# Designing a minibinder around a helix phenylalanine

A phenylalanine on one of the target's helices is the landmark of this site, beside a strand rich in valine and a loop that offers a leucine. The target is 2-amino-4-hydroxy-6-hydroxymethyldihydropteridine diphosphokinase from a Dehalococcoidia bacterium, and the binder is an 87-residue miniprotein. All structures and binding outcomes here are computed predictions, not measurements.

Target sequence: MQSEVYLGLGSNLGDKRGNIQWAVERLREISTALTVSSMYETAPVGVTLQPAFVNAVCGMWTKLSVFELLSELRDIQREAGVRGPVLNGPRMLDIDILLYGSLVVDVPHLTVPHPRMAEREFVLRPLAEIAPGVVHPVMKKTAAELLADLDRNSQSTPPCPTGYRPSPV

Starting binder: MSREDYRRHRREIERFIRETGETREEVVELGREFVAEHFPEGGSIRFADDDVELPITDDMEDEELLLFMYLAHKEMGGIIERFRRRR

The predicted pose of the binder on its target:
């Protein structure tokens, strides 16, 4: 039994691109098929105290349950990153479950679909790159439709002159 | 709601139970353990393809646990393998 899963990948510390590439290789070990988007870098706007992120989305088929998957992703993140003395500080690697088939799970330690994915260009753009037709099981819209909605909303509120736009790296 | 959902899937649930190689009571008990492991504070899960939403509590009825384990088996991996690890 296999499930179609989409994961958000992000890094803002160290070799950001290398961290994501390393994560993809680890994800191949727990998948039967895997596709990865281009990498996108978010440029900072104004004065910011955090490094820029590099983001990608990975689509894969897995035999793992959503709970086994969560456990494996936590292990992968621990192997990649310094979970240093600063709580919620910059990380070598973040991996979020965006979609797990058509499941909707709501528990304190796991929310699927990811609760913020429809508001995040750095998720929707790479997701729509590799899976424009994948349907969000709650919003009943495809990734392409969600991205178009997000772009339309930004047009009604002018972005900064040089705004955050994920771009392939 | 869950009784109606259970009746709708009764034949598939019975087939699933046979596939595990366990008794009905054993599948219920493993379902309680699965819930305790993954939903220690409760929660909810919705199986959108079957239009079933299950609130997860520590006092679920046997039929609710059977329905849950069947739908979890149908829509995620690893459920049958969990029964084998217990043996």
């Amino acid at each position: 039994m296999q499930s179609e899963v989409y994961l958000g990948l992000g890094s803002n510390l160290g070799d950001k691109r290398g961290n994501i590439q390393w994560a993809v290789e680890r994800l191949r070990e727990i998948s039967t098929a895997l596709t990865v988007s281009s990498m996108y870098e978010t440029a900072p706007v104004g004065v910011t105290l955090q490094p820029a992120f590099v983001n990608a989305v990975c689509g894969m088929w897995t035999k793992l349950s959503v709970f086994e998957l969560l456990s494996e992703l936590r292990d992968i993140q621990r192997e990649a990153g310094v979970r240093g003395p600063v709580l919620n500080g910059p990380r070598m690697l973040d991996i979020d479950i965006l979609l797990y088939g058509s499941l909707v799970v709501d528990v304190p330690h796991l929310t699927v679909p990811h609760p913020r994915m429809a508001e995040r260009e750095f998720v929707l753009r790479p997701l729509a790159e590799i899976a424009p037709g994948v349907v969000h099981p709650v919003m009943k819209k495809t990734a392409a439709e969600l991205l178009a909605d997000l772009d339309r909303n930004s047009q009604s509120t002018p972005p900064c002159p040089t705004g955050y736009r994920p771009s392939p790296v | 709601m869950s009784r109606e959902d259970y009746r709708r899937h009764r034949r598939e649930i019975e087939r699933f139970i046979r596939e595990t190689g366990e008794t009905r009571e054993e599948v219920v008990e493993l379902g309680r353990e699965f819930v305790a492991e993954h939903f220690p504070e409760g929660g909810s899960i919705r199986f959108a393809d079957d239009d079933v939403e299950l609130p997860i509590t520590d006092d679920m009825e046997d039929e609710e646990l059977l329905l849950f384990m069947y739908l979890a088996h149908k829509e995620m991996g690893g459920i049958i393998e969990r029964f084998r690890r217990r043996r």

Each step changes the current lead, the best design so far, and is compared with it.

## Step 1: positions 43 and 46

The binder takes asparagine in place of Gly43 and lysine in place of Arg46. Gly43, in a loop, grazes the target's Asp106 and Val107. Arg46, on the first strand, pairs backbones with the target's Val104, rests against it and lies near the like-charged Lys140. Is this variant worth pursuing for binding?

Result: No, predicted binding is far worse, and both changes are dropped. The model cannot place the binder confidently. Lysine keeps the positive charge, so losing glycine's flexibility just before the strand may be the problem, but neither change is isolated.

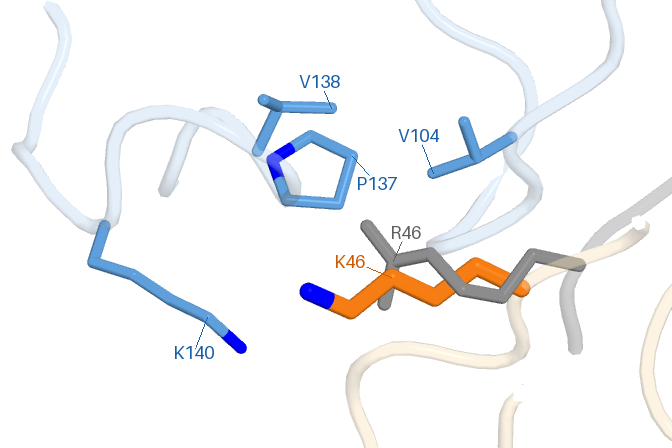
Lysine in place of Arg46 near the target's Val104 and Lys140, with the old side chain gray, the new one orange and target residues blue. Each close-up shows one of several predicted models, with close polar atoms joined by dashes; the text follows the consensus of the predictions, so the two can differ.

## Step 2: positions 39 and 47

The binder takes asparagine in place of Phe39 and methionine in place of Phe47. Phe39, in a loop, lies against the target's Phe67 and Val107, while Phe47, on the first strand, meets its Leu103. Is this a downgrade from the current lead?

Result: Yes, a large predicted downgrade, and it is discarded. No reliable bound arrangement emerges. Asparagine is a poor partner for a greasy patch and methionine lacks a flat ring, so either could contribute.

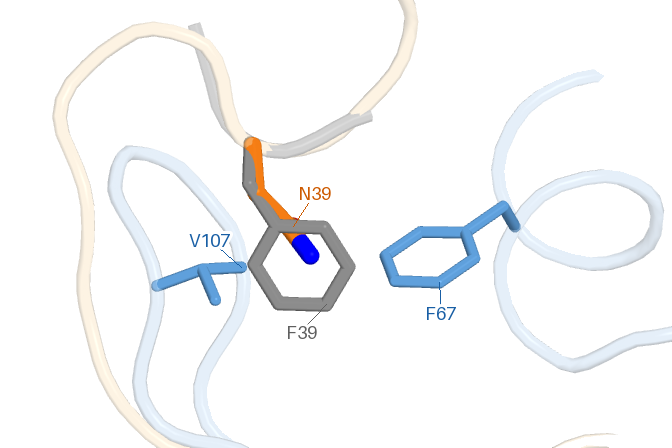
Asparagine in place of Phe39, with the target's Phe67 and Val107.

## Step 3: position 75

Histidine goes in place of Glu75, which sits in the binder's third helix and touches the target's Leu103. Is the prediction better, worse or a tie?

Result: Better, and this becomes the current lead. The backbone of His75 hydrogen-bonds to the target's Ser3, and the binder's Gly77 gains a backbone hydrogen bond with the target's Ser65. Removing a charge beside a leucine may let this stretch settle closer.

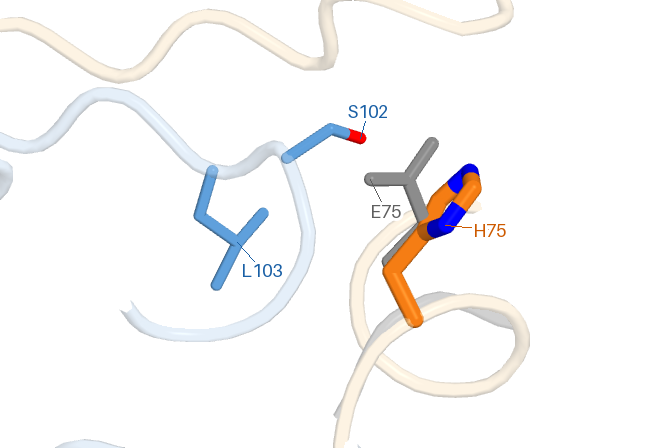
Histidine in place of Glu75, with the target's Ser102 and Leu103.

## Step 4: positions 47 and 48

The binder takes tryptophan in place of Phe47 and histidine in place of Ala48. Phe47 rests on the target's Leu103, and Ala48, in the following loop, on its Ser102. Does this pair merit pursuing for binding?

Result: No, modelled binding is much worse, and the lead stands. The binder's placement becomes uncertain. Both side chains grow, so crowding is plausible, though it cannot be pinned on either.

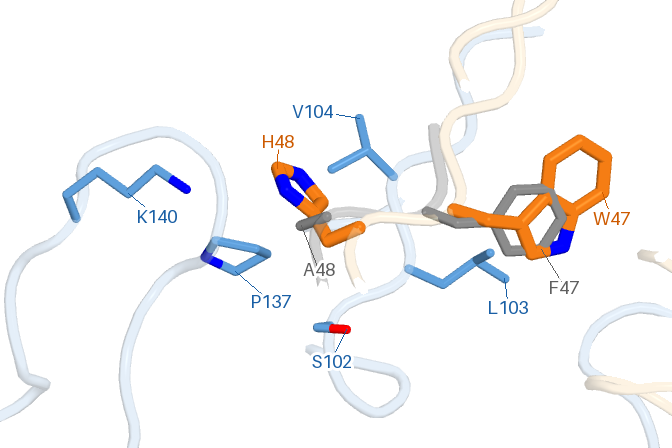
Tryptophan in place of Phe47 and histidine in place of Ala48, near the target's Ser102, Leu103 and Pro137.

## Step 5: positions 38 and 48

The binder takes asparagine in place of His38 and valine in place of Ala48. His38, in the second helix, touches the target's Phe67, and Ala48 touches its Ser102. Should this count as a downgrade?

Result: No, it is a predicted upgrade, and both changes carry forward. Asn38 stays against Phe67, while Val48 reaches the target's Pro137. Valine offers a nonpolar surface suited to a proline ring, and asparagine may fit more compactly than histidine. The credit belongs to the pair.

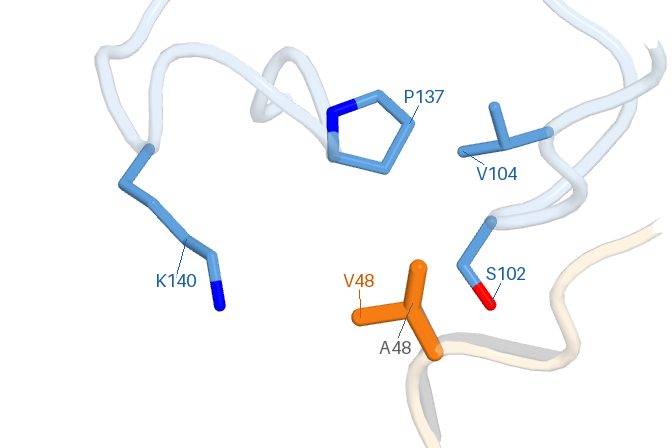
Valine in place of Ala48, near the target's Ser102 and Pro137.

## Step 6: positions 47 and 77

The binder takes leucine in place of Phe47 and serine in place of Gly77. Phe47 contacts the target's Leu103, and Gly77, in a loop, shares a backbone hydrogen bond with its Ser65. Better, worse or tie?

Result: Far worse in the prediction, so neither is kept. Ser77 retains the Ser65 bond, touches the target's Lys63 and hydrogen-bonds with its Met1, Ser3, Thr62 and Tyr100. The binder's Ile45 reaches the target's Leu103, and its Arg85 forms a salt bridge with the target's Glu68. However, Leu47 only brushes Leu103, and the binder's His75 loses its bond to Ser3. The new contacts apparently cannot offset looser packing or a disturbed loop.

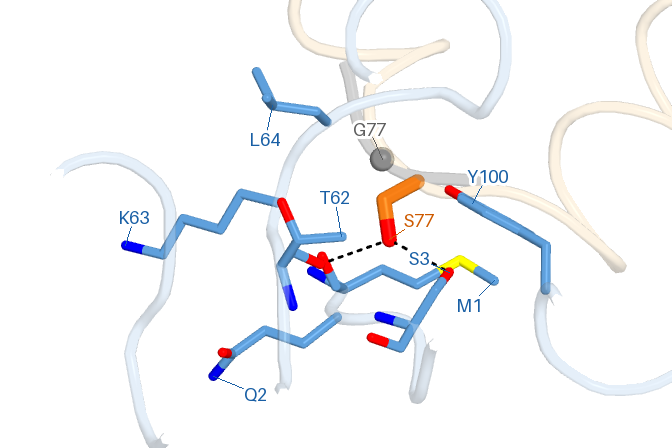
Serine in place of Gly77, among the target's Met1, Ser3, Thr62, Lys63 and Tyr100.

## Step 7: positions 38 and 47

The binder takes proline in place of Asn38 and leucine in place of Phe47. The old residues lie against the target's Phe67 and Leu103, respectively. Is this one worth pursuing?

Result: No, it is expected to bind far worse and is set aside. The model finds no convincing docking. Proline cannot donate a backbone hydrogen bond and may distort the helix, while leucine may again leave Leu103 poorly covered.

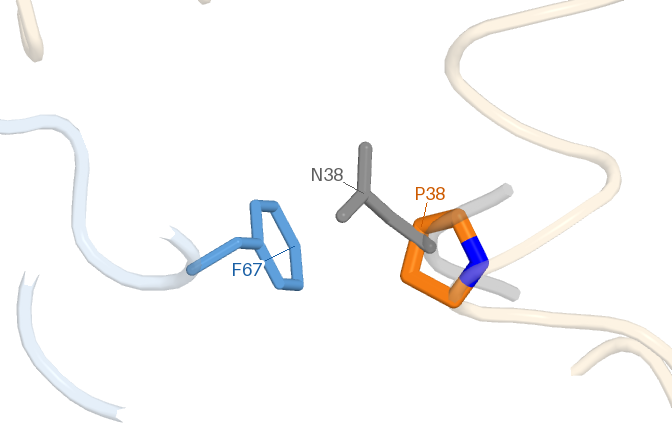
Proline in place of Asn38 beside the target's Phe67, with the variant laid onto the earlier design's pose.

## Step 8: position 41

Aspartate goes in place of Glu41, a binder loop residue leaning on the target's Pro108. Is the variant a downgrade?

Result: No, it is essentially a lateral move in predicted binding, and Glu41 stays. The shorter Asp41 keeps the charge but scarcely reaches Pro108, suggesting that this contact contributes little.

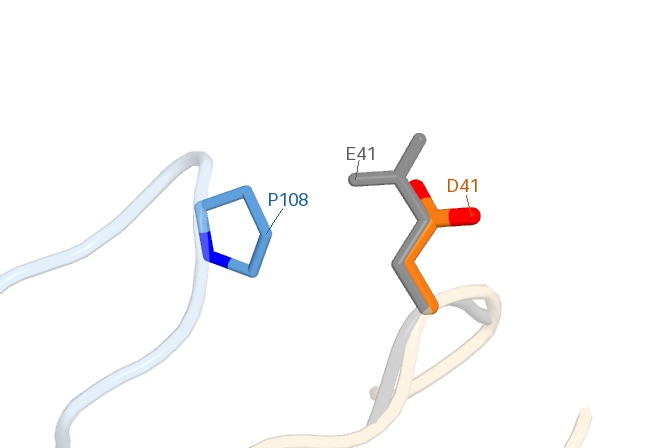
Aspartate in place of Glu41, with the target's Pro108.

## Step 9: position 74

Phenylalanine goes in place of Lys74, which sits in the binder's third helix and just skims the target's Met1. Which label fits: better, worse or tie?

Result: A predicted tie, so Lys74 remains. Phe74 settles against Met1, and the binder's Arg82 gains a salt bridge with the target's Glu68. Meanwhile, the binder's Gly77 and Gly78 lose their backbone hydrogen bonds with the target's Ser65 and Lys63. Gains and losses may cancel.

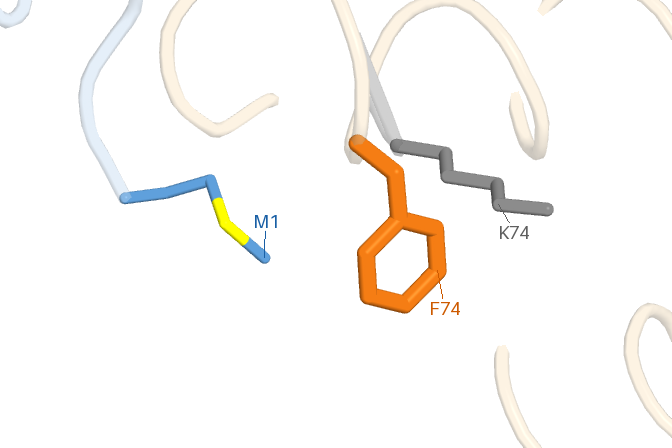
Phenylalanine in place of Lys74, with the target's Met1.

## Step 10: position 39

Methionine goes in place of Phe39, the binder loop residue lying against the target's Phe67 and Val107. Is the change worth pursuing for binding?

Result: Yes, predicted binding is far better, and this becomes the current lead. Met39 keeps both partners, and the binder's Ile45 shifts from the target's Val105 to Phe67. A flexible nonpolar chain probably fits here more easily than a rigid ring, letting Ile45 join the cluster. Unlike the asparagine of step 2, it also keeps the patch hydrophobic.

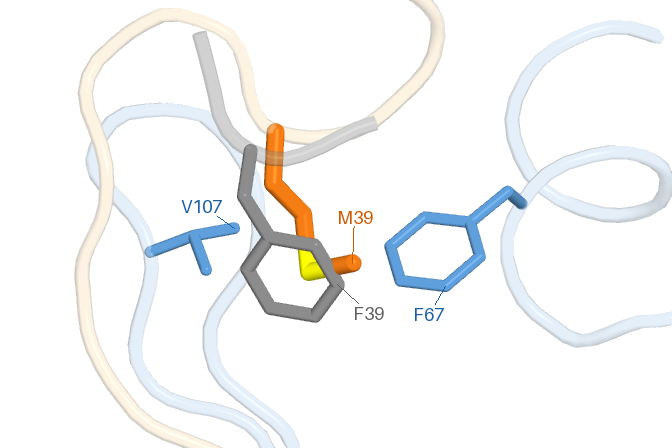
Methionine in place of Phe39, with the target's Phe67 and Val107.

## Step 11: positions 47 and 76

The binder takes serine in place of Phe47 and valine in place of Met76. Phe47 covers the target's Leu103, while Met76 extends from a loop to its Ser65, Val66, Phe67 and Leu103. Would this be a downgrade?

Result: Yes, a steep predicted downgrade, and the lead is unchanged. No dependable complex is modelled. Both replacements are smaller and together likely leave a gap around Leu103.

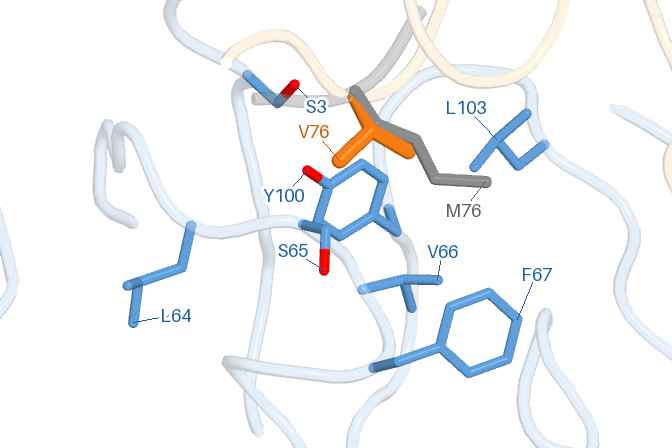
Valine in place of Met76 near the target's Ser65, Val66, Phe67 and Leu103, with the variant laid onto the earlier design's pose.

## Step 12: position 38

Isoleucine goes in place of Asn38, which touches the target's Phe67 from the binder's second helix. Does the prediction come out better, worse or tied?

Result: Much worse, so Asn38 stays. Ile38 still contacts Phe67, but the binder's Met39 no longer does, and its Ile45 regains the target's Val105. The branched side chain may displace methionine, so extra hydrophobicity could come at the expense of fit.

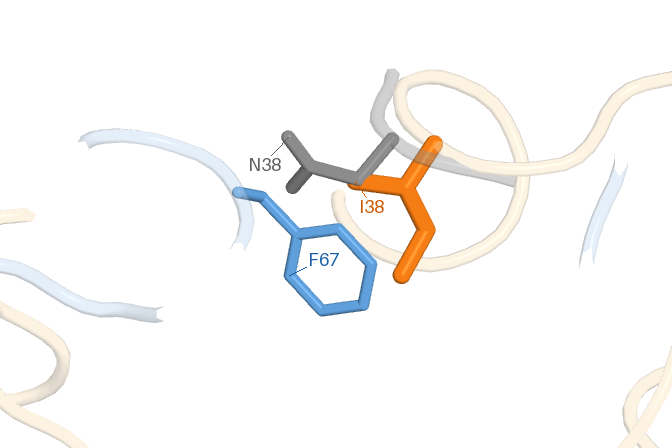
Isoleucine in place of Asn38, with the target's Phe67.

## Step 13: positions 43 and 47

The binder takes threonine in place of Gly43 and methionine in place of Phe47. Gly43 lightly touches the target's Asp106 and Val107, and Phe47 sits against its Leu103. Is this combination worth taking further?

Result: No, computed binding is far worse, and it is dropped. The model yields no trustworthy placement. Threonine may restrict the loop, or methionine may fill the ring's space poorly. Both positions appear in earlier losses, but always alongside another change.

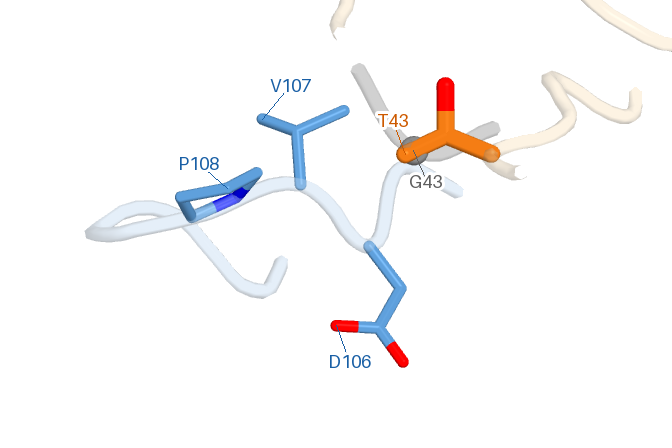
Threonine in place of Gly43, with the target's Asp106, Val107 and Pro108.

## Step 14: position 56

Leucine goes in place of Ile56, a binder loop residue with no lasting target contact. Is it a downgrade from the current lead?

Result: Yes, a large one in the prediction, and Ile56 is retained. Leu56 grazes the target's Val107, while the binder's Ile45 swings from the target's Phe67 back to Val105, reversing the shift of step 10. Ile56 may support the interface from behind, where side-chain shape matters even at equal size.

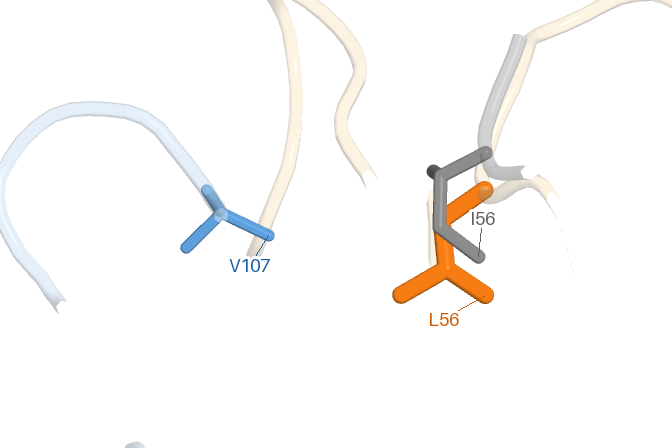
Leucine in place of Ile56, with the target's Val107.

## Step 15: position 46

Tryptophan goes in place of Arg46, the binder strand residue that pairs backbones with the target's Val104 and lies against it. Is the predicted verdict better, worse or tie?

Result: Worse, and Arg46 stays. Trp46 preserves both the hydrogen bonding and the packing with Val104, so the contacts do not explain the decline.

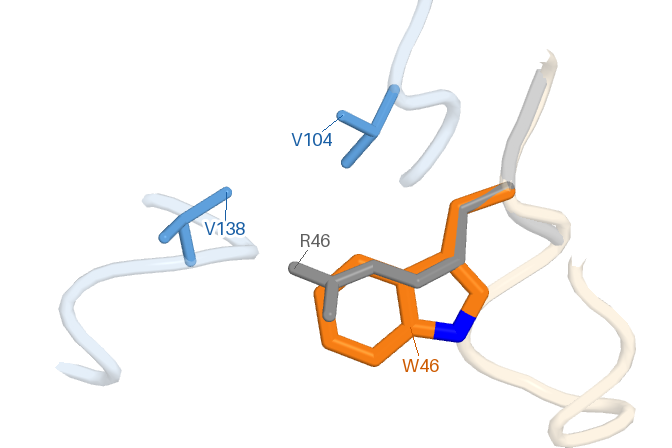
Tryptophan in place of Arg46, with the target's Val104 and Val138.

## Step 16: position 46

Glutamate goes in place of Arg46, reversing the charge of the binder residue that hydrogen-bonds to and rests on the target's Val104. Is the reversal worth pursuing for binding?

Result: No, predicted binding is worse, and the lead holds. Glu46 keeps the Val104 contacts, and the binder's Ile45 picks up the target's Val105. Although the target's Lys140 lies near this position in the starting design, no salt bridge appears. Arginine's long, flexible chain may suit the spot better than glutamate or tryptophan, but the cause remains unclear.

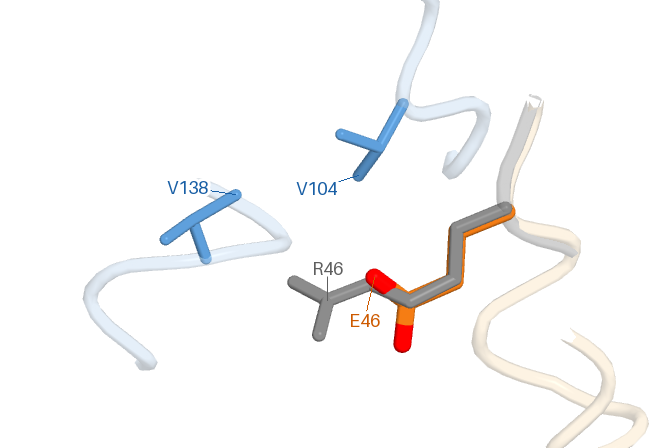
Glutamate in place of Arg46, with the target's Val104 and Val138.

## The best design

The design from step 10 is best overall, with a confidently modelled interface and predicted binding far better than at the start. It carries asparagine in place of His38, methionine in place of Phe39, valine in place of Ala48 and histidine in place of Glu75.

Final binder: MSREDYRRHRREIERFIRETGETREEVVELGREFVAENMPEGGSIRFVDDDVELPITDDMEDEELLLFMYLAHKHMGGIIERFRRRR

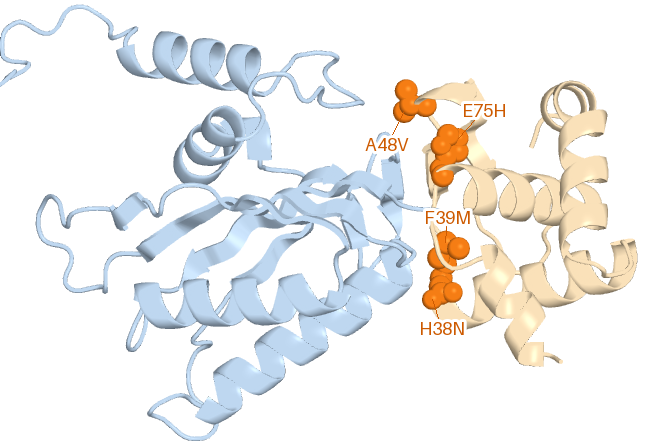
The whole final complex, with the target pale blue, the binder pale orange and side chains that differ from the start as orange spheres.

## What does this target want from a binder?

The predictions favor a well-fitted cluster around the target's Phe67, formed by the binder's Phe34, Asn38, Met39, Ile45 and Met76. Position 39 does best with a flexible nonpolar chain, position 38 with compact, polar asparagine, and position 56 with isoleucine.

They also favor covering the target's Leu103 with large nonpolar side chains, the binder's Phe47 and Met76. Every variant that replaces Phe47 fares far worse, although each also carries another change.

Backbone hydrogen bonds hold the edges. The binder's Ser44 and Arg46 pair with the target's Asp106 and Val104, and its Gly77 and Gly78 with the target's Ser65 and Lys63. The binder's His75, preferred over glutamate, bonds to the target's Ser3, and its Asp49 to the target's Ser102. Val48 arrives in a favorable pair, but its contact with the target's Pro137 does not persist in the final model.

The models argue against isoleucine at binder position 38, leucine at 56, and tryptophan or glutamate at 46. Paired changes also suggest caution about replacing Gly43 or Gly77, shortening Met76 or putting proline in the second helix. Positions 41 and 74 tolerate the changes tried, and added contacts alone do not ensure better predicted binding.